Minibinder design review: a GGDEF domain-containing protein from Dorea longicatena

The surface covered by the binder combines an exposed strand edge, a patch of aromatic side chains, several charged residues and a hydrophobic loop near the start of the chain. It belongs to a GGDEF domain-containing protein from Dorea longicatena, and the binder is an 84-residue minibinder. All structures and binding effects described here are inferred by computation, not observed in experiments.

Target sequence: MRVFFYVKIYAFLSVSINHVEYFKGKYGMLYTENILRKGVQIFQKSTKEDVKICRVSENIFYFWLMESVELEIYIQQLKEAFRKKGEEEDLPFSFSNGIVI

Starting design: PSEKIEFLKKLLEALENGDPEEARRLIQEFLKDNPDVAEKAAKIEVYSNDEDDDLVVMVIKLIAVLASEDDDLRELLKQILKKR

The predicted pose of the binder on its target:
Amino acid sequence: MRVFFYVKIYAFLSVSINHVEYFKGKYGMLYTENILRKGVQIFQKSTKEDVKICRVSENIFYFWLMESVELEIYIQQLKEAFRKKGEEEDLPFSFSNGIVI
Amino acid sequence: PSEKIEFLKKLLEALENGDPEEARRLIQEFLKDNPDVAEKAAKIEVYSNDEDDDLVVMVIKLIAVLASEDDDLRELLKQILKKR
Repeated sequence: MRVFFYVKIYAFLSVSINHVEYFKGKYGMLYTENILRKGVQIFQKSTKEDVKICRVSENIFYFWLMESVELEIYIQQLKEAFRKKGEEEDLPFSFSNGIVI
Repeated sequence: PSEKIEFLKKLLEALENGDPEEARRLIQEFLKDNPDVAEKAAKIEVYSNDEDDDLVVMVIKLIAVLASEDDDLRELLKQILKKR
């Protein structure tokens, strides 16, 4: 394994996309999954850092940050991206996070 | 309980030391003894901006499975990742 001789985990986040039961009740399960995947797209596009994201349940994700990053700035960028997308789609689009480091 | 904890400690140490061969060996032995974890790890969706090494992907999946199932393991992982 020449390129990756070790894995360095710099930070670990638990992220929960909010309002899933509201979306299911109003729009049904298929549309709710589409909403959740739009959230995943934002998670993937909002940073240049080496970030790995595991979807551990329907709306809960673990973020693995493999490089040093200003965590507060990163989280704020994600929240701003969600706010903008929520305005565009007219949805209450947000997430809650727990920080390990 | 202590077997999963010891595995995580040894795995993370091997990765910190840049020893992917040891990490692969530890994973193979652990999954042989824990087929339920292997099954759950295979179902984890992983999203990344880069093409990743299969070792990195497997490590992430294993830690995600173990941390999601056991609060003690999740707390241990938090302590290990705190670097001072």

At the outset, the binder's strand pairs with target Ile53 and Arg55, while its fourth and fifth helices cover target Phe12, Tyr62 and Trp64. Each candidate is made from, and compared with, the template, meaning the best design so far.

1. Isoleucine in place of Leu15, tyrosine in place of Pro20 and glutamate in place of Lys78 leave predicted binding about the same. Binder residue 15 trades target Val7 for Phe5, residue 20 still only grazes the target, and residue 78 settles against target Val100. Binder Leu77 loses target Phe12, so gains and losses may cancel. The template is unchanged.

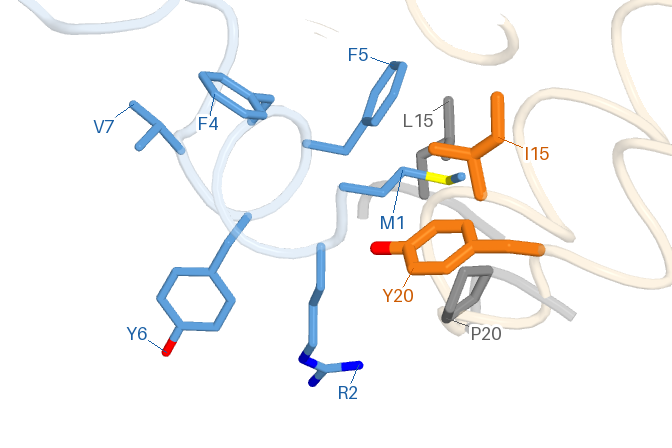
Isoleucine in place of Leu15 and tyrosine in place of Pro20 near target Phe4, Phe5 and Val7, with old side chains gray, new ones orange and target residues blue. Only one of the repeated predictions is pictured each time, with dashes for its possible hydrogen bonds; the text goes by what most predictions agree on, which may be fewer bonds.

2. With threonine in place of Tyr47 and tryptophan in place of Asp52, the candidate is expected to be a far weaker binder and is dropped. No reliable bound arrangement emerges. In the template, the strand's tyrosine covers target Val40, Gln44 and Ile53, and the loop's aspartate forms a salt bridge with target Lys52. Losing either could be responsible.

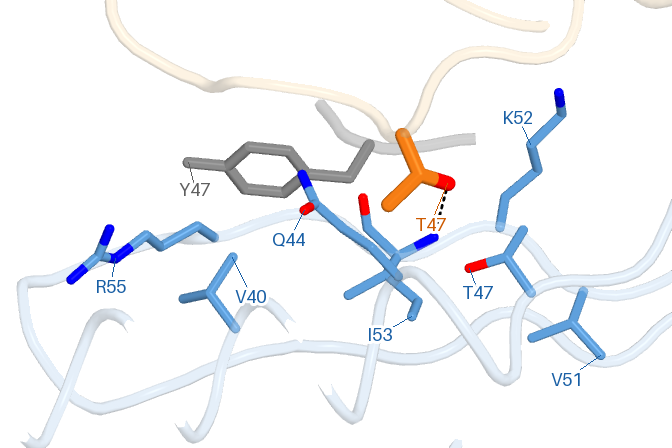
Threonine in place of Tyr47, with target Val40, Gln44 and Ile53.

3. Lysine in place of Ile5 and alanine in place of Lys78 are predicted to boost binding, and both are carried forward. Binder residue 5, in the first helix, has no lasting target contact in either form. The fifth-helix alanine rests against target Val100, which the lysine only brushes. Glutamate also makes that contact in candidate 1, so it does not fully explain the gain.

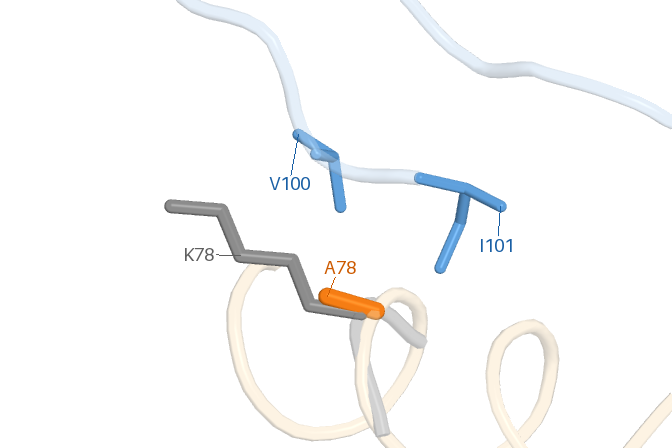
Alanine in place of Lys78, beside target Val100 and Ile101.

4. Glutamate in place of Asp52, together with tyrosine in place of Ile60, is predicted to diminish binding. The longer acid keeps the salt bridge to target Lys52. The fourth-helix tyrosine exchanges target Cys54 for Val7, and binder Leu81 loses target Ile101. The ring may be too bulky here, offsetting new polar contacts elsewhere, but its effect is not isolated. Neither substitution is kept.

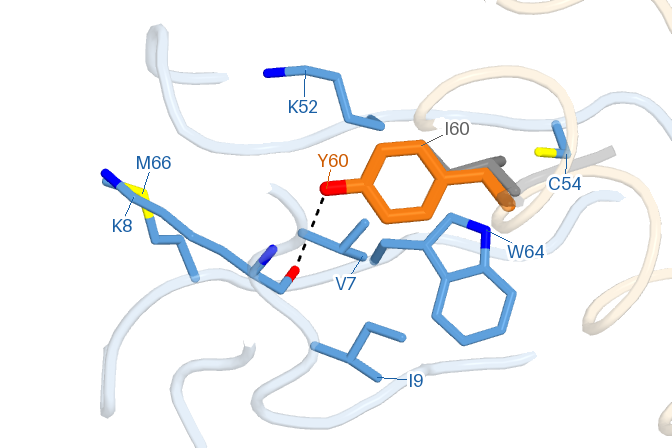
Tyrosine in place of Ile60, among target Val7, Lys52, Cys54 and Trp64.

5. The candidate with alanine in place of Leu55 is expected to be a stronger binder and becomes the template. The leucine, in the fourth helix, makes no consistent target contact, whereas alanine meets target Phe5. Binder Arg84 also gains a hydrogen bond to the backbone of target Ile9. A smaller side chain may let the target's hydrophobic loop lie closer.

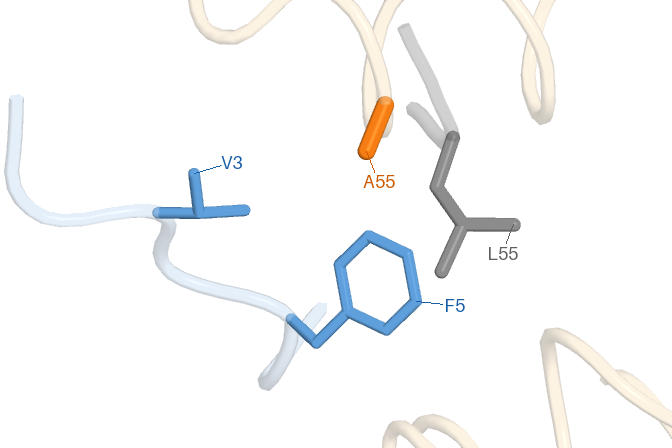
Alanine in place of Leu55, near target Val3 and Phe5.

6. Methionine in place of Leu77 is predicted to diminish binding and is set aside. Both side chains reach from the fifth helix to target Phe12 and Trp64, although binder Glu45 loses its packing against target Arg55. The contacts explain little, but flexible methionine may cost more to hold in position.

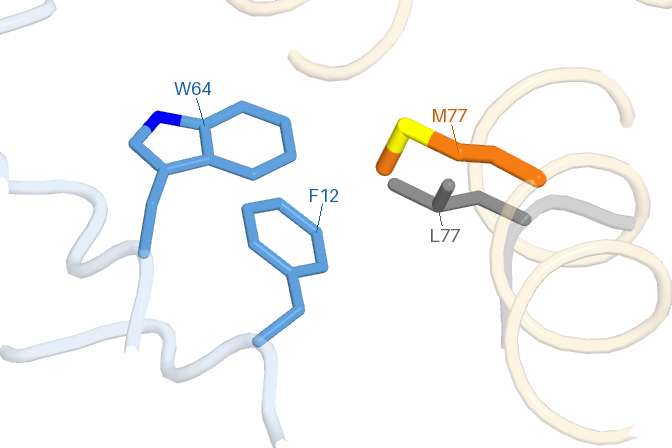
Methionine in place of Leu77, against target Phe12 and Trp64.

7. Isoleucine in place of Ala67 and histidine in place of Ser68 are together predicted to boost binding. On the fourth helix, alanine touches only target Tyr62, while isoleucine also reaches Phe12 and Trp64. Histidine keeps the serine's contacts with target Val56 and Tyr62 and adds a hydrogen bond to the latter. Fuller coverage of the aromatic patch is a plausible reason, and the pair joins the template.

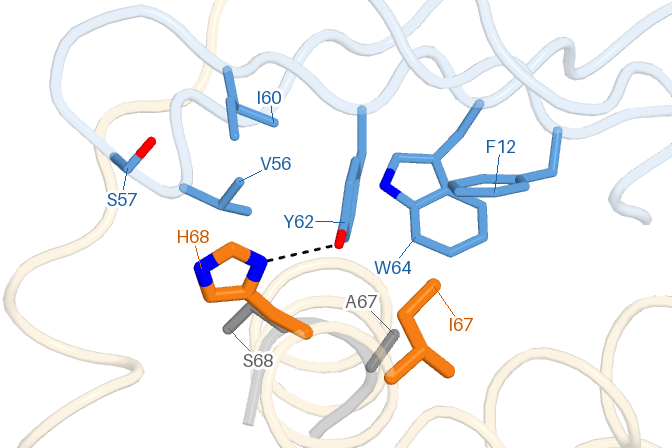
Isoleucine in place of Ala67 and histidine in place of Ser68, with target Phe12, Val56, Tyr62 and Trp64.

8. Serine in place of Asp53 makes little difference to predicted binding. This binder loop position loses its contact with target Phe5, while binder Arg74 gains a hydrogen bond to target Tyr62. The changes may be minor or may offset each other, and the template stands.

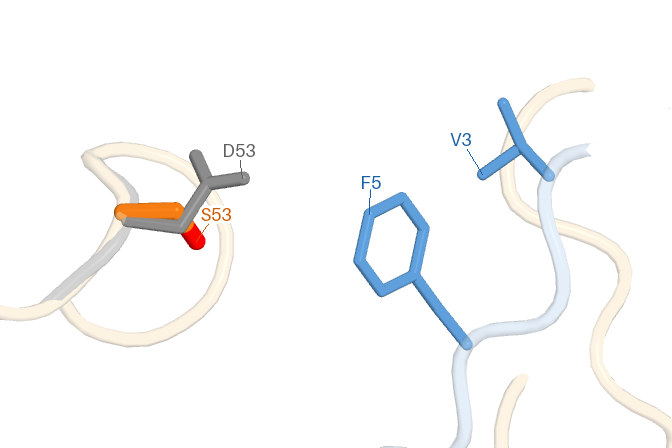
Serine in place of Asp53, near target Val3 and Phe5.

9. With phenylalanine in place of Ala64, the candidate is expected to be a weaker binder. The ring adds target Phe12 and Trp64 to the alanine's contacts with Cys54 and Tyr62. However, binder Ile67 loses those same two aromatics, and binder Ile60 loses target Cys54. Phenylalanine seems to displace its own neighbours on the fourth helix, and it is not retained.

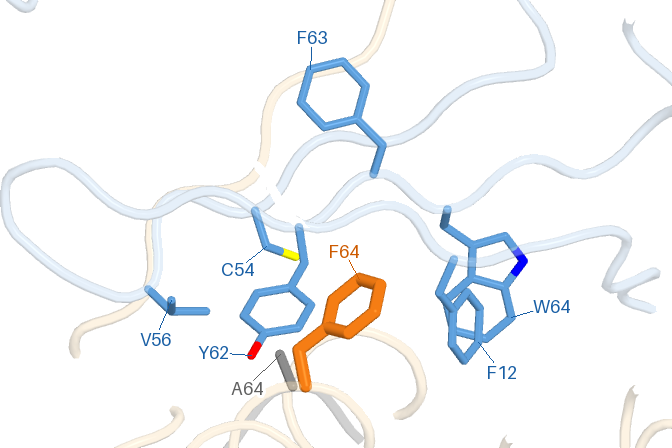
Phenylalanine in place of Ala64, among target Phe12, Cys54, Tyr62 and Trp64.

10. Lysine in place of Asp50 is predicted to boost binding and is carried forward. The aspartate in the binder's loop sits close to the target's own Asp50, placing two negative charges together. Lysine lies against that residue and probably relieves the repulsion, although no salt bridge appears. Binder Asn49 also gains a hydrogen bond to the backbone of target Lys48.

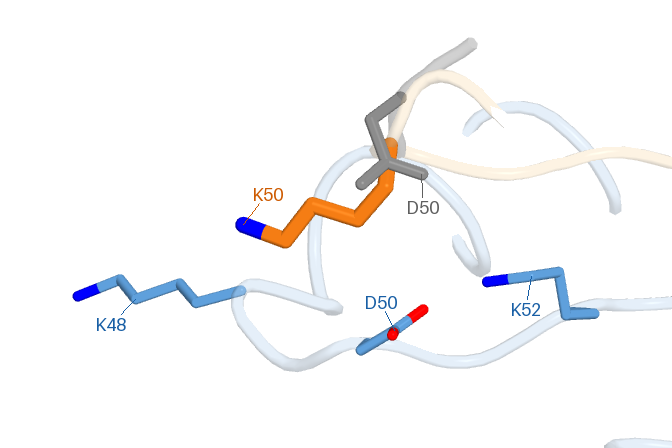
Lysine in place of binder Asp50, with target Lys48, Asp50 and Lys52.

11. Valine in place of Tyr47 is expected to make a weaker binder. Strand pairing with target Ile53 and contact with target Val40 survive, but packing against target Gln44 gives way to a backbone hydrogen bond. Binder Glu45 also loses its salt bridges to target Arg37 and Arg55, suggesting that the larger tyrosine helps position the whole strand. Tyrosine stays.

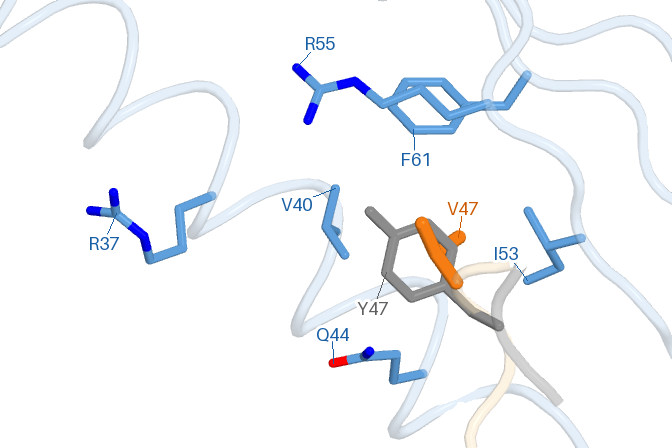
Valine in place of Tyr47, with target Arg37, Val40, Gln44, Ile53 and Arg55.

12. With leucine in place of Ile60, expected binding is essentially unchanged. This fourth-helix position keeps target Lys52 and Trp64 and swaps Cys54 for Ile9 and Met66. It appears to tolerate a different aliphatic shape of the same size. The template retains isoleucine.

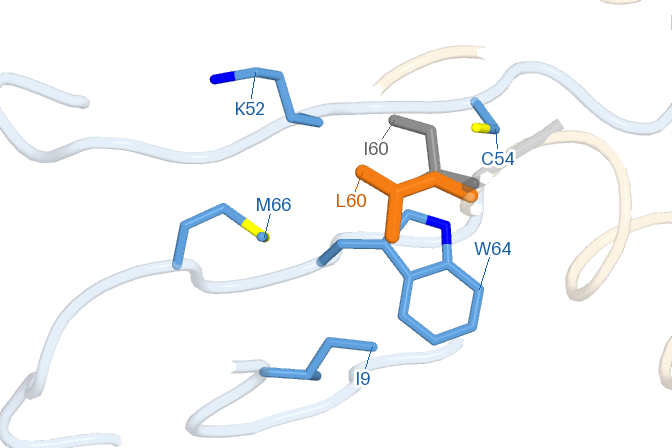
Leucine in place of Ile60, among target Ile9, Lys52, Cys54, Trp64 and Met66.

13. Tryptophan in place of Val46, threonine in place of Ala64 and glutamine in place of Arg84 are predicted to boost binding. On the strand, tryptophan lies against target Lys52 and Cys54, where valine hardly reaches the surface. Threonine keeps the alanine's contacts and adds a hydrogen bond to target Trp64. The terminal glutamine removes a positive charge near target Lys8 but gives up the hydrogen bond to target Ile9. Any of these could contribute, and all three enter the template.

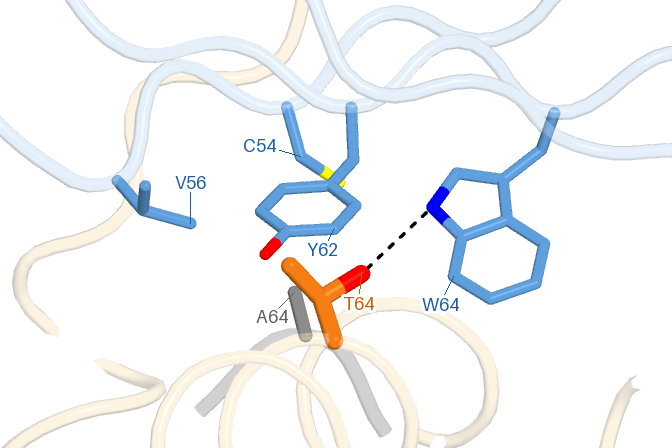
Threonine in place of Ala64, with target Cys54, Tyr62 and Trp64.

14. The candidate carrying threonine in place of Leu15 and aspartate in place of Leu81 is expected to be a weaker binder and is discarded. In the binder's first helix, residue 15 keeps target Val7 but loses Phe5. In its fifth, residue 81 keeps target Ile101 but loses Ile9 and Phe12. Shorter, polar side chains probably cover these hydrophobic surfaces poorly.

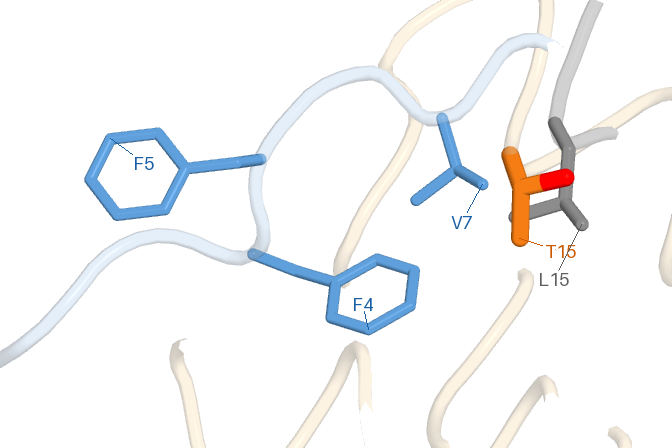
Threonine in place of Leu15, near target Phe4, Phe5 and Val7.

15. Phenylalanine in place of Ile67 with valine in place of Leu77 is predicted to diminish binding. Phenylalanine touches the same three target aromatics as isoleucine, but the shorter valine loses target Phe12 and only skims Trp64. Binder Arg74 and Leu81 also lose target Phe12, which suggests a looser fit along the fifth helix. The template stays as it is.

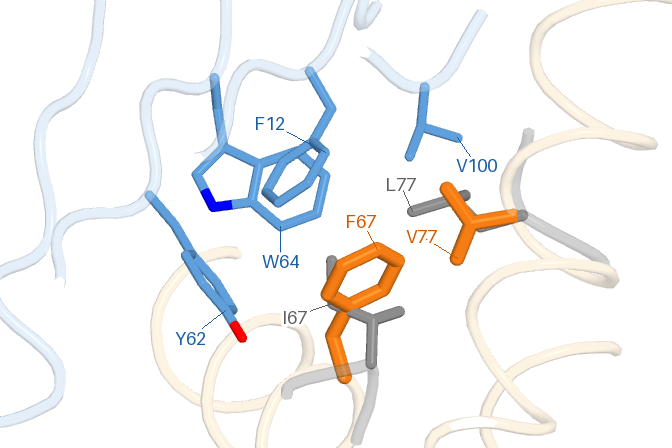
Phenylalanine in place of Ile67 and valine in place of Leu77, with target Phe12, Tyr62 and Trp64.

16. Phenylalanine in place of Ile67, on its own, is expected to give a weaker binder. Here the ring keeps target Phe12 but loses Tyr62 and Trp64, and binder Arg74 and Leu81 again lose target Phe12. Because those last losses recur with binder Leu77 intact, the ring probably crowds its neighbours. Isoleucine remains.

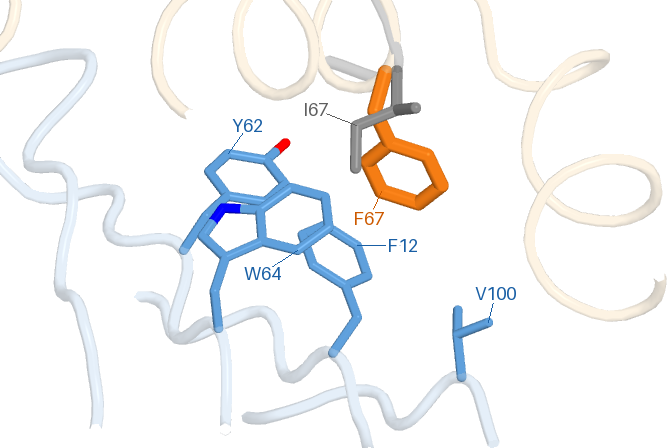
Phenylalanine in place of Ile67, beside target Phe12, Tyr62 and Trp64.

17. Proline in place of Glu45 and alanine in place of Leu77 are predicted to diminish binding and are not adopted. Proline keeps a backbone hydrogen bond and packing with target Arg55, but cannot form the salt bridges to Arg37 and Arg55. Alanine no longer reaches target Trp64, and binder His68 loses its hydrogen bond to target Tyr62. Lost charge pairing and thinner packing may both matter.

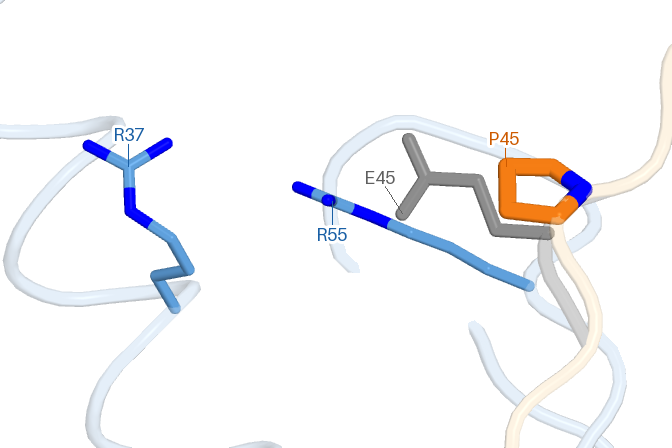
Proline in place of Glu45, with target Arg37 and Arg55.

18. With aspartate in place of Glu45 and leucine in place of Gln84, the candidate is expected to be a weaker binder. Aspartate preserves the charge and strand pairing yet loses both salt bridges, presumably because it is one carbon shorter. Leucine gives up only a glancing contact with target Ile9, so the shortened acid is the likelier cause, though it is not tested alone. Neither is kept.

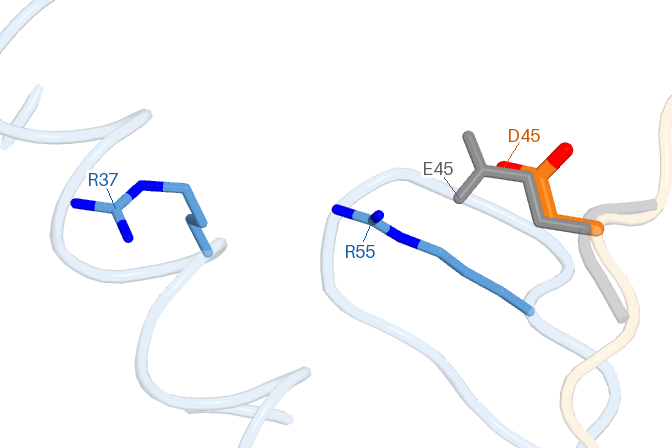
Aspartate in place of Glu45, with target Arg37 and Arg55.

19. Glutamate in place of Ile44, histidine in place of Glu45 and aspartate in place of Ile67 are predicted to diminish binding sharply, and the template is retained. The candidate cannot be placed on the target with confidence, so its contacts are unknown. It puts acids where the template's isoleucines cover target Cys54, Val56 and the aromatic patch, and it removes the acid that pairs with the target's arginines. Each change could plausibly hurt.

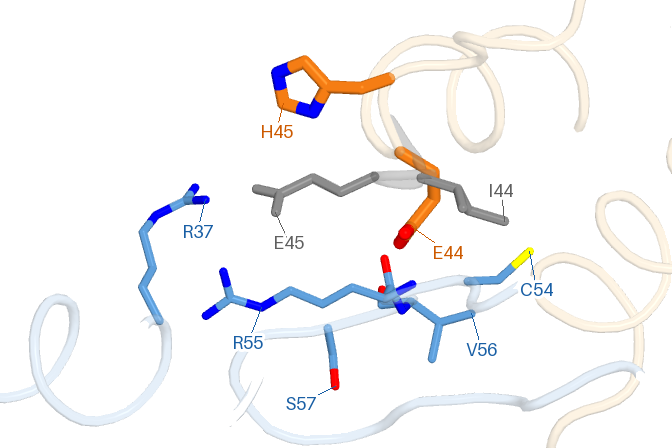
Glutamate in place of Ile44 and histidine in place of Glu45, laid onto the template's pose near target Arg37, Cys54, Arg55 and Val56.

The best design overall is candidate 13, which has a confidently modelled interface and is expected to be a far stronger binder than the starting design. Its accumulated substitutions give it Lys5, Trp46, Lys50, Ala55, Thr64, Ile67, His68, Ala78 and Gln84.

Final design: PSEKKEFLKKLLEALENGDPEEARRLIQEFLKDNPDVAEKAAKIEWYSNKEDDDAVVMVIKLITVLIHEDDDLRELLAQILKKQ

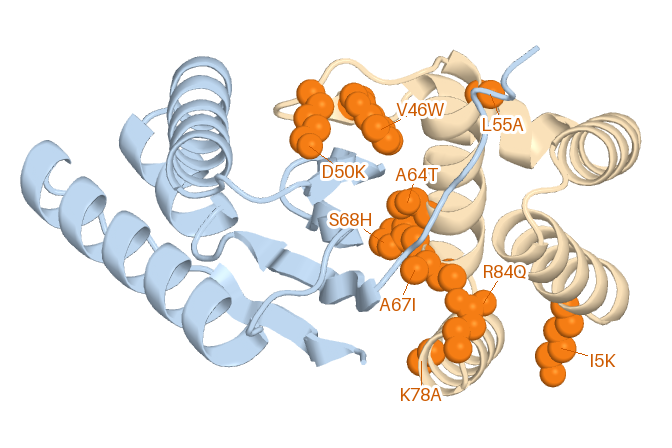
The whole final complex, with the target pale blue, the binder pale orange and side chains that differ from the start as orange spheres.

Against this target, the predictions favor a binder strand paired with target Ile53 and Arg55. Binder position 45 is best served by glutamate, long enough to reach target Arg37 and Arg55, and position 47 by tyrosine, which covers target Val40 and Gln44. In the adjoining binder loop, lysine is preferred to aspartate at position 50, opposite the target's Asp50.

Over target Phe12, Tyr62 and Trp64 and the nearby loop, the predictions favor medium-sized aliphatic side chains on the binder: isoleucine at 67, leucine at 77 and either at 60. Alanine is preferred to leucine at binder position 55, beside target Phe5. Binder Leu15, Ile44, Trp46, Asp52, Thr64, His68 and Leu81 also appear suitable, although their support comes from combined substitutions.

The changes to avoid are large rings at binder positions 64 and 67, and probably 60, along with shorter side chains at 45, 47 or 77, acids on hydrophobic surface and like charges facing each other. The predictions favor side chains that fill the available space while leaving their neighbours' contacts intact.